# Designing a minibinder against a Rhodobacterales aminotransferase

The target is an aminotransferase class I/classII large domain-containing protein from Rhodobacterales.

Target sequence: MVLSDAELRADWQAELEEGRLSMLGLRQQLADELRHLSGSDRFGFLAEHRGMFSRLGTTPDKVDALREKHAVYMVGDSRLNIAGLNSATIPVLAKAIIDCGI

Starting binder: PSVDETMAELERILREEGPREALYRLALAGNRAAFAGSASPETLELPDRLDALWNEAMEVYRREANQ

Predicted complex (target, then binder):
Amino acid sequence: MVLSDAELRADWQAELEEGRLSMLGLRQQLADELRHLSGSDRFGFLAEHRGMFSRLGTTPDKVDALREKHAVYMVGDSRLNIAGLNSATIPVLAKAIIDCGI
Amino acid sequence: PSVDETMAELERILREEGPREALYRLALAGNRAAFAGSASPETLELPDRLDALWNEAMEVYRREANQ
Repeated sequence: MVLSDAELRADWQAELEEGRLSMLGLRQQLADELRHLSGSDRFGFLAEHRGMFSRLGTTPDKVDALREKHAVYMVGDSRLNIAGLNSATIPVLAKAIIDCGI
Repeated sequence: PSVDETMAELERILREEGPREALYRLALAGNRAAFAGSASPETLELPDRLDALWNEAMEVYRREANQ
């Protein structure tokens, strides 16, 4: 999932205005949504990792499915750009992840 | 632009425009790297360097927020 520059800037400024917890909030929201949709804690690591990327650790065919079916793009072998997410795109991303069988 | 040129510009932004603008530009660069990486998986140097500068910029941001 790739936001336009304008959409990213507007949402990013709102997240930064909330201060030190915005990135932790994004990671926690994603982990929570995935737990809700999957019934599993296997994505809990997303809330524990730091930095701008997290590796999903999935297979090349599922990486391809995310790109082809959902327009979700990852770096290298499955690194998500967490810094590029926002509260509106996280539910869509989580549904895409589950739809692809990750 | 080359990886070195991209990183030099982002470093300049952190130094001259501050951590908030740098974090925004890093997030944008991460999205562009993900889009390009789907077409060329061999370009992993840039993501690693972006992540390192992200951590530096977050440290600067947090210090300023605590003042």

All structures and changes in binding here come from computation, not from measurement.

## The central face of binder helices 2 and 3

Does the binder edit A27Y reduce binding to the target?

Prediction: Yes, sharply, compared with the reference, meaning the best design so far. A27, in helix 2, rests against target A83 and makes a backbone hydrogen bond to target N81. With tyrosine there, the binder finds no reliable pose. A backbone this close to the target probably leaves little room for a ring.

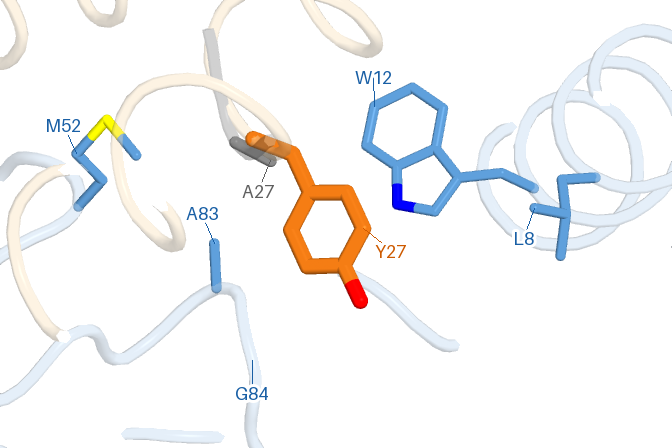
A27Y beside target L8, W12, M52 and A83, with the old side chain gray, the new one orange and the target's residues blue. Dashes in these pictures mark polar contacts in a single prediction; the text goes by what most predictions agree on, which may be fewer bonds.

Up, down, or flat: binding after A34Y and D48Y?

Prediction: Far down. Binder A34, in helix 2, touches the target loop at Y73 and M74, while D48, in helix 3, forms a salt bridge with target R79. The mutant has no dependable placement. Crowding at the loop and loss of the charge pair are both plausible causes.

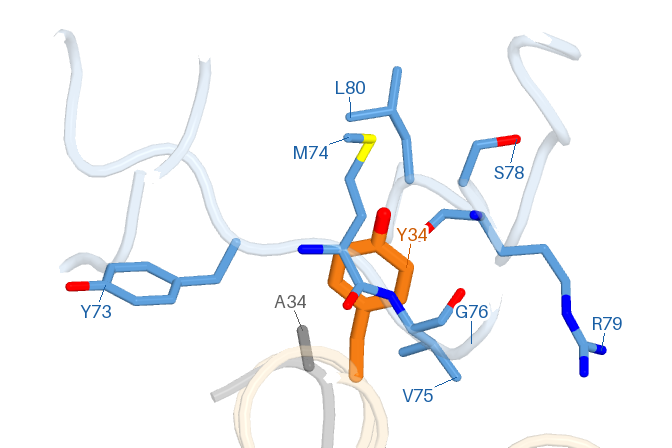
A34Y laid onto the earlier pose, near target Y73, M74, V75 and R79.

Is binding lost with A34M and W54K?

Prediction: Yes, it declines steeply, and the model cannot settle on a complex. W54, in helix 3, lies against target W12, M23, G51, M52 and A83. A flexible, charged lysine is probably a poor substitute for a broad ring in this largely nonpolar site, although the longer side chain at 34 may also contribute.

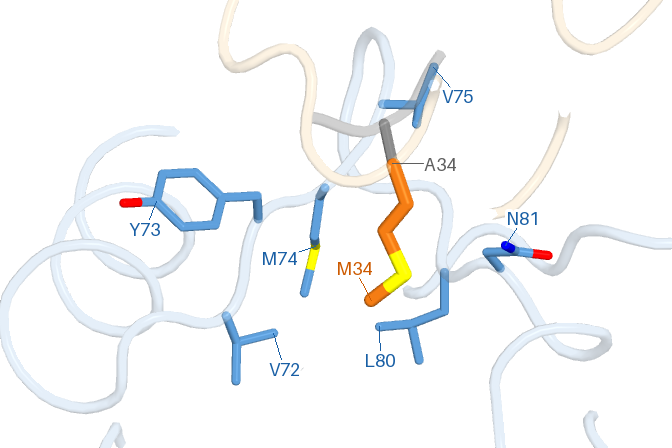
A34M near target Y73, M74, V75 and N81.

What's the binding outcome of A27P?

Prediction: A large reduction, with no credible pose. Proline is compact, but it lacks a backbone NH and tends to bend a helix. It likely distorts the very stretch of helix 2 that meets target N81 and A83.

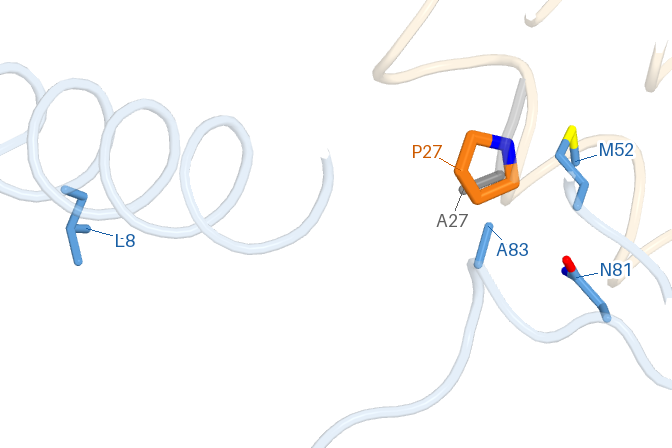
A27P near target L8, M52, N81 and A83.

Do F35I and L50I reduce binding to the target?

Prediction: No, binding holds about level, and neither edit is kept. At binder position 35 in helix 2, isoleucine meets target Y73 as phenylalanine did. In helix 3, I50 sits against target M52, which L50 only grazed, while binder D51 stops packing there. These nonpolar swaps seem to trade similar contacts.

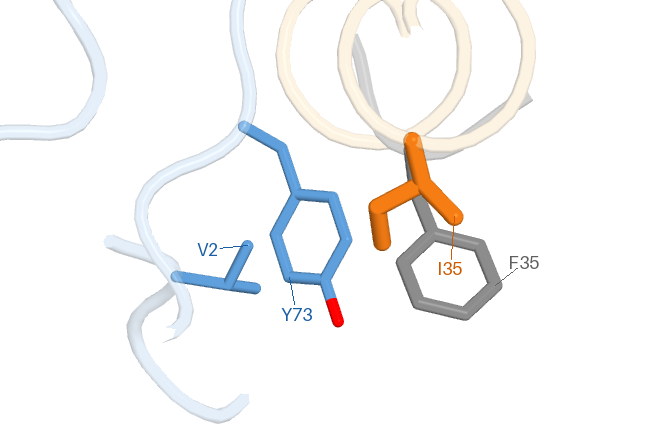
F35I near target V2 and Y73.

Up, down, or flat: binding after D51R and W54Y?

Prediction: Steeply down, without a well-defined complex. Binder D51, in helix 3, hydrogen-bonds to the backbone of target M52 and lies against M52 and F53. Arginine reverses its charge and adds length, while tyrosine at 54 offers less ring surface than tryptophan. Either could be responsible.

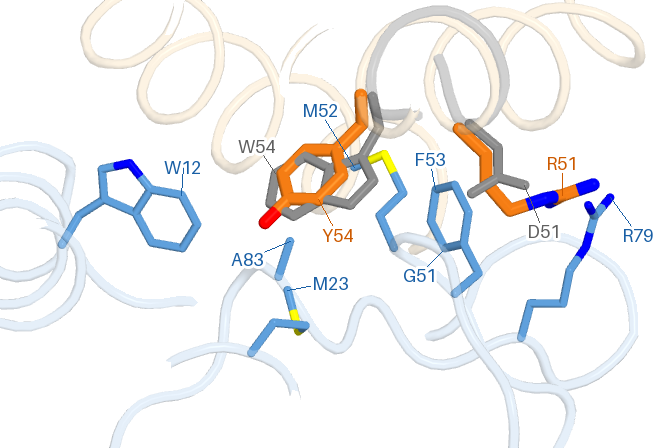
W54Y and D51R laid onto the earlier pose, near target W12, M23, M52, F53 and R79.

## The target's first helix and the Y73 loop

Is binding lost with E21R and F35A?

Prediction: No, it's gained, and this mutant becomes the reference. Binder E21, in helix 2, had a salt bridge with target R9, whereas R21 has no consistent partner. A35 only brushes target Y73.

How might giving up contacts help? The binder shifts. Its Y24 leaves target L8, R9 and W12, while its L14 and P19 settle against W12, with L14 adding a backbone hydrogen bond. The new seating may explain the predicted gain, but neither edit can be credited alone.

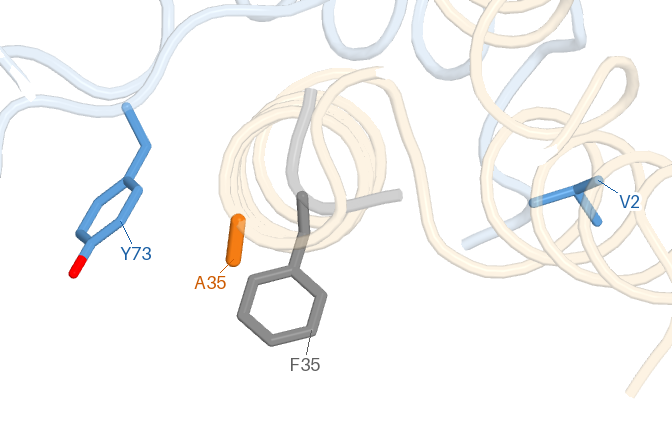
F35A near target V2 and Y73.

What's the binding outcome of P19H?

Prediction: A severe reduction. Binder P19, at the start of helix 2, now nestles against target W12, E15 and L16. With histidine, no trustworthy pose emerges. Proline suits the start of a helix, and its compact ring may fit this surface better than a larger, polar one.

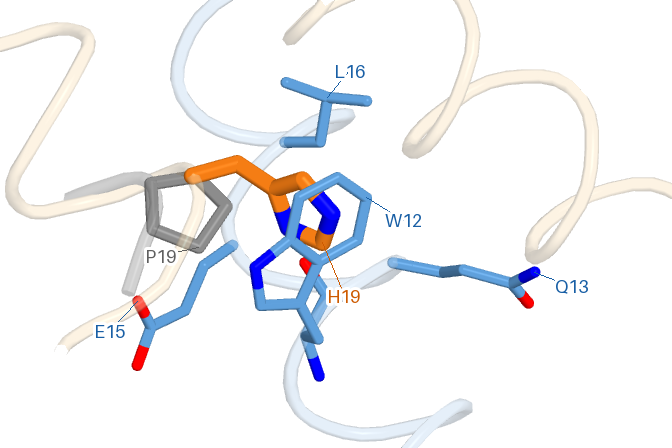
P19H laid onto the earlier pose, near target W12, Q13, E15 and L16.

Do A34Y and G37M reduce binding to the target?

Prediction: Yes, greatly, and the binder's placement becomes uncertain. A34 lies against target Y73 and M74, and G37, in the following binder loop, skims M74. Both edits add bulk beside the same target loop, and replacing glycine may also restrict the binder's turn.

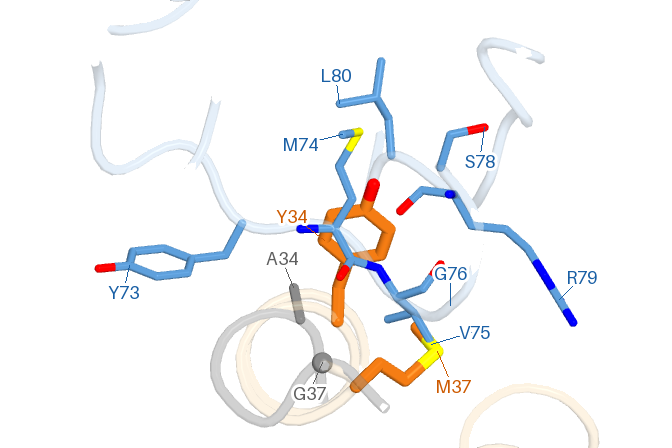
A34Y and G37M laid onto the earlier pose, near target Y73, M74, V75 and G76.

Up, down, or flat: binding after L14E and A33R?

Prediction: Down by a wide margin, with no stable arrangement found. L14, in helix 1, packs against target W12 and bonds to it through the backbone. A33, in helix 2, just reaches target V75. Each edit puts a charge beside a nonpolar side chain, which may be costly at either site.

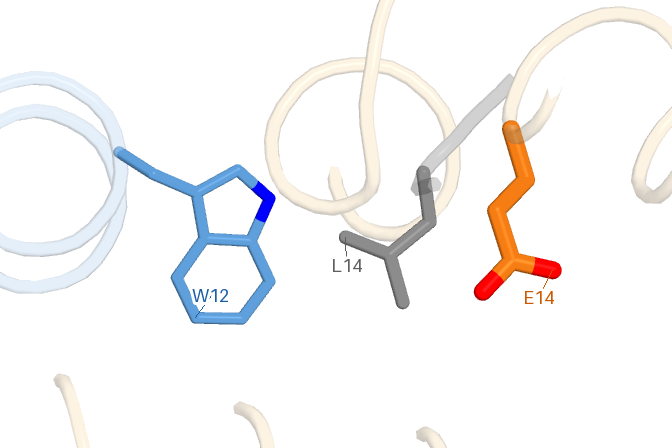
L14E laid onto the earlier pose, near target W12.

Is binding lost with P19Y?

Prediction: Yes, it declines. Tyrosine keeps no regular target contact where proline met W12, E15 and L16. The pose moves, separating binder L14 from target W12 and breaking the backbone hydrogen bond from binder R20 to target E15. Binder Y24 returns to W12 and the helix 3 residues D51 and W54 gain packing, apparently without making up the difference. As with histidine, a larger ring seems unsuited to this seating.

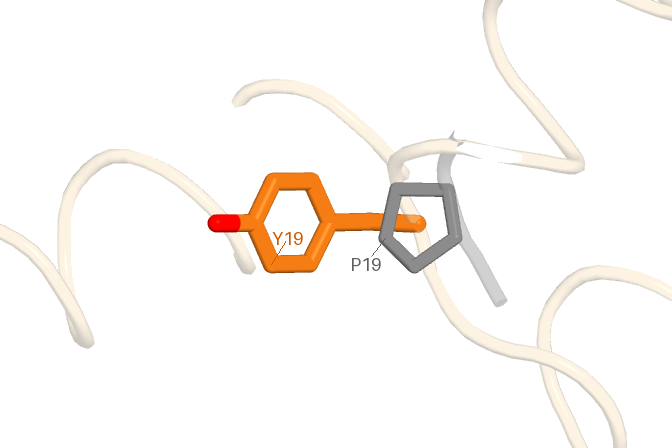
P19Y with the old binder laid onto the new pose, where no target residue is close enough to be drawn.

What's the binding outcome of P19S and A27F?

Prediction: A large reduction, leaving no convincing complex. Serine removes the proline ring from target W12, E15 and L16, and phenylalanine brings bulk to the close approach at target N81 and A83. The earlier A27Y mutant makes crowding a reasonable suspect, though serine's share is unknown.

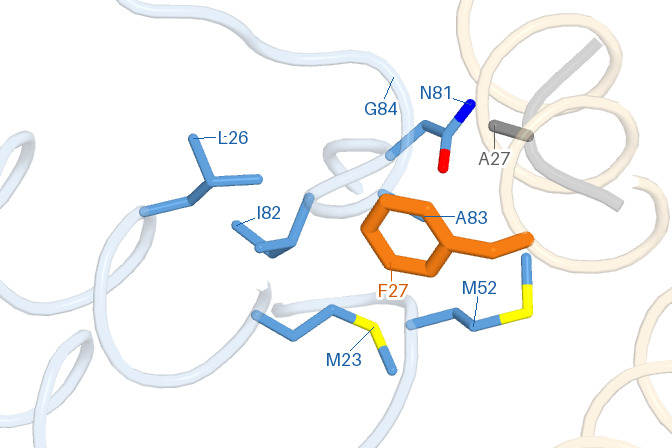
A27F laid onto the earlier pose, near target M23, M52, N81 and A83.

Does L14I reduce binding to the target?

Prediction: Yes, heavily. I14 touches target L3 in place of the packing and backbone bond that L14 made with W12, while binder D51 picks up contact with target M52. Isoleucine branches closer to the backbone, which may alter how helix 1 sits. The contacts alone do not explain so large an effect.

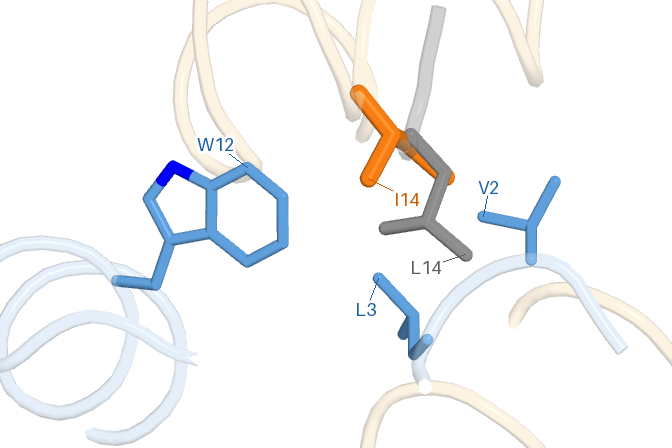
L14I near target V2, L3 and W12.

## Around target M52, V75 and R79

Up, down, or flat: binding after L26Y?

Prediction: Down. In helix 2, tyrosine packs against target M52 just as leucine did. However, binder L50 loses M52, and binder Y61 loses a hydrogen bond to target E17. Binder P47 and D51 gain contacts with target R79 and G51, respectively. The larger ring may be nudging helix 3 into a less favorable fit.

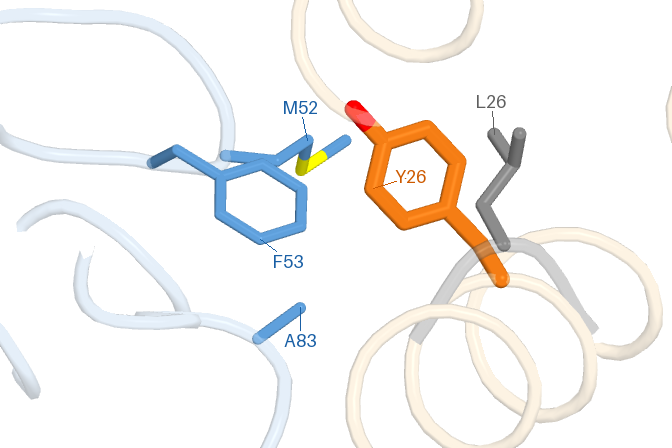
L26Y near target M52, F53 and A83.

Is binding lost with A34L?

Prediction: Yes, it falls a long way. Leucine reaches beyond target Y73 and M74 to V2, V75 and N81, but the whole binder moves. Binder L14 and P19 leave target W12, and binder R21 comes near the like-charged target R9. Binder R20 and L23 do gain contacts with target L16 and W12. This single edit suggests that bulk at 34 levers the binder out of position, even as it touches more of the target.

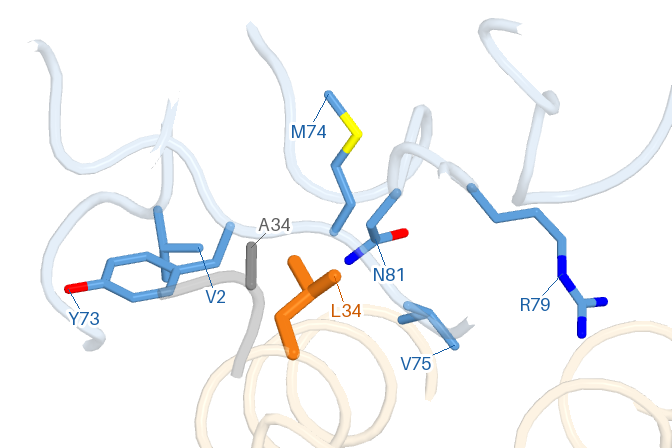
A34L near target V2, Y73, M74, V75 and N81.

What's the binding outcome of D51A?

Prediction: No meaningful shift, so the reference stays. The aspartate's hydrogen bond to the backbone of target M52 goes, and alanine rests on target F53. Binder A34 trades target M74 for V75, and binder E64 loses a hydrogen bond to target Q13. The aspartate's bond appears dispensable, perhaps because it barely repays the cost of stripping water from a charge.

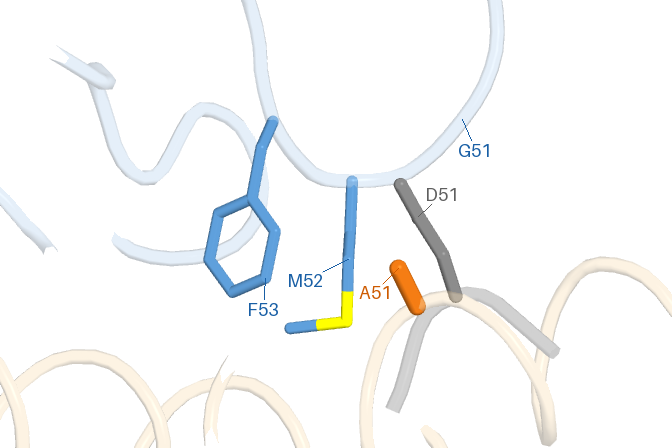
D51A near target G51, M52 and F53.

Does P47V reduce binding to the target?

Prediction: No, it increases it, and the edit joins E21R and F35A in the reference. In helix 3, valine keeps proline's contacts with target F53 and V75 and adds R79. Binder S38 forms a backbone-to-backbone hydrogen bond with target G76, A39 packs against G76, and L44 meets target D77. Meanwhile, binder L14 leaves target W12 and binder L23 leaves target G19.

Valine suits this nonpolar patch and restores a backbone NH, which may let helix 3 and the preceding loop settle closer. The L14 contact with W12 is evidently not required in every pose.

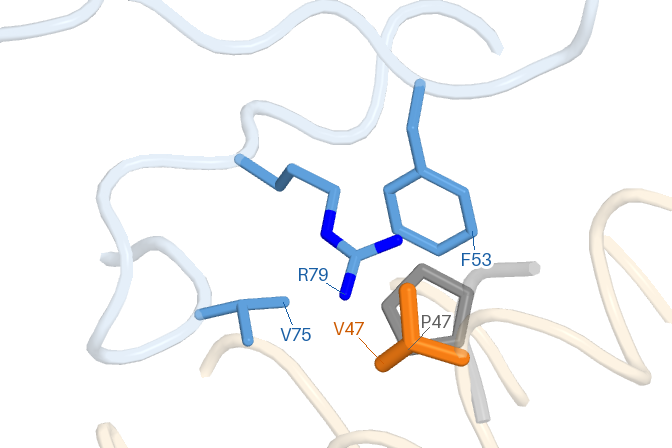
P47V with the old binder laid onto the new pose, near target F53, V75 and R79.

Up, down, or flat: binding after A27E and A34D?

Prediction: Down. E27 keeps its backbone bond to target N81 and its contact with A83, but exchanges W12 for G84. Where A34 touched only target M74, D34 also packs against L80 and N81 and hydrogen-bonds to the backbones of M74, V75 and N81. Binder E11, E56 and V60 reach the target's N-terminus, while L44 loses target D77. Burying two carboxylates may cost more than the added contacts return.

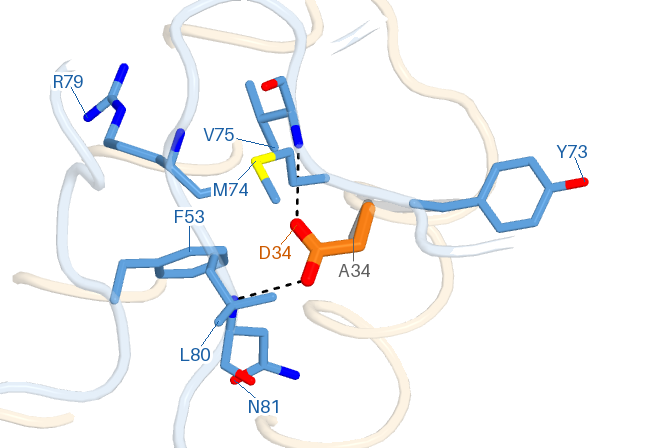
A34D with the old binder laid onto the new pose, near target M74, V75, L80 and N81.

Is binding lost with R20L and D51Y?

Prediction: Yes, it drops sharply, and no clear pose remains. Binder R20, in helix 2, lies against target L16, and D51 meets target M52 and F53. Since alanine was tolerated at 51, crowding by tyrosine seems a likelier cause than the missing hydrogen bond, but R20L could matter too.

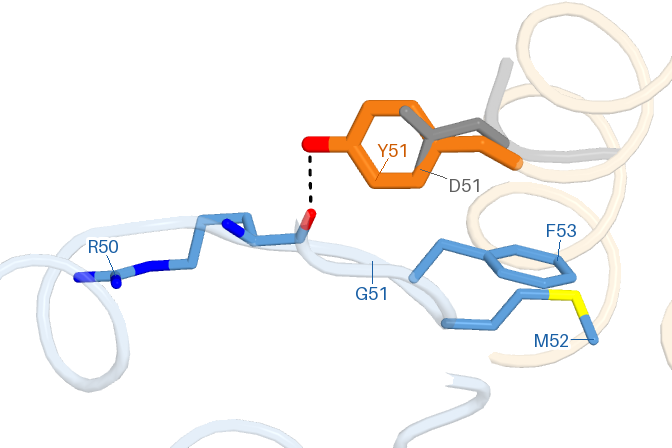
D51Y near target R50, G51, M52 and F53.

## What this target wants from a binder

The best design overall carries E21R, F35A and P47V. It has a confidently modelled interface and is predicted to bind far better than the starting binder.

Final binder: PSVDETMAELERILREEGPRRALYRLALAGNRAAAAGSASPETLELVDRLDALWNEAMEVYRREANQ

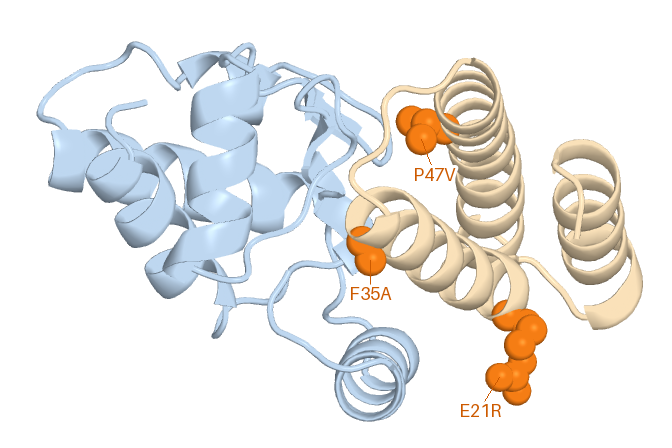
The final complex, with the target pale blue, the binder pale orange and the side chains that differ from the start as orange spheres.

The predictions favor a largely nonpolar face built from helices 2 and 3. Binder W54 spans target W12, M23, G51, M52 and A83, and both mutants that replace it fare badly, though each carries another edit. Binder L23, Y24 and L28 cover the target's first helix, with R20 and Y61 against target L16. Valine is preferred to proline at 47, beside target F53, V75 and R79, and comes with closer contact between binder residues 38 to 44 and target G76 and D77.

Among polar contacts, the final model retains the bonds from binder A27 and N31 to target N81 and the salt bridge from binder D48 to target R79, although none is tested in isolation. Position 51 accepts aspartate or alanine, and the salt bridge to target R9 can be given up when E21R accompanies F35A.

The predictions also favor alanine at binder positions 27 and 34, leucine at 14 and 26, and proline at 19. They argue against bulk or buried charge at 27 and 34, proline at 27, and aromatic rings at 19 and 26, with long or large side chains at 51 also suspect. An extra contact appears worthwhile only when the rest of the binder can still sit well on the target.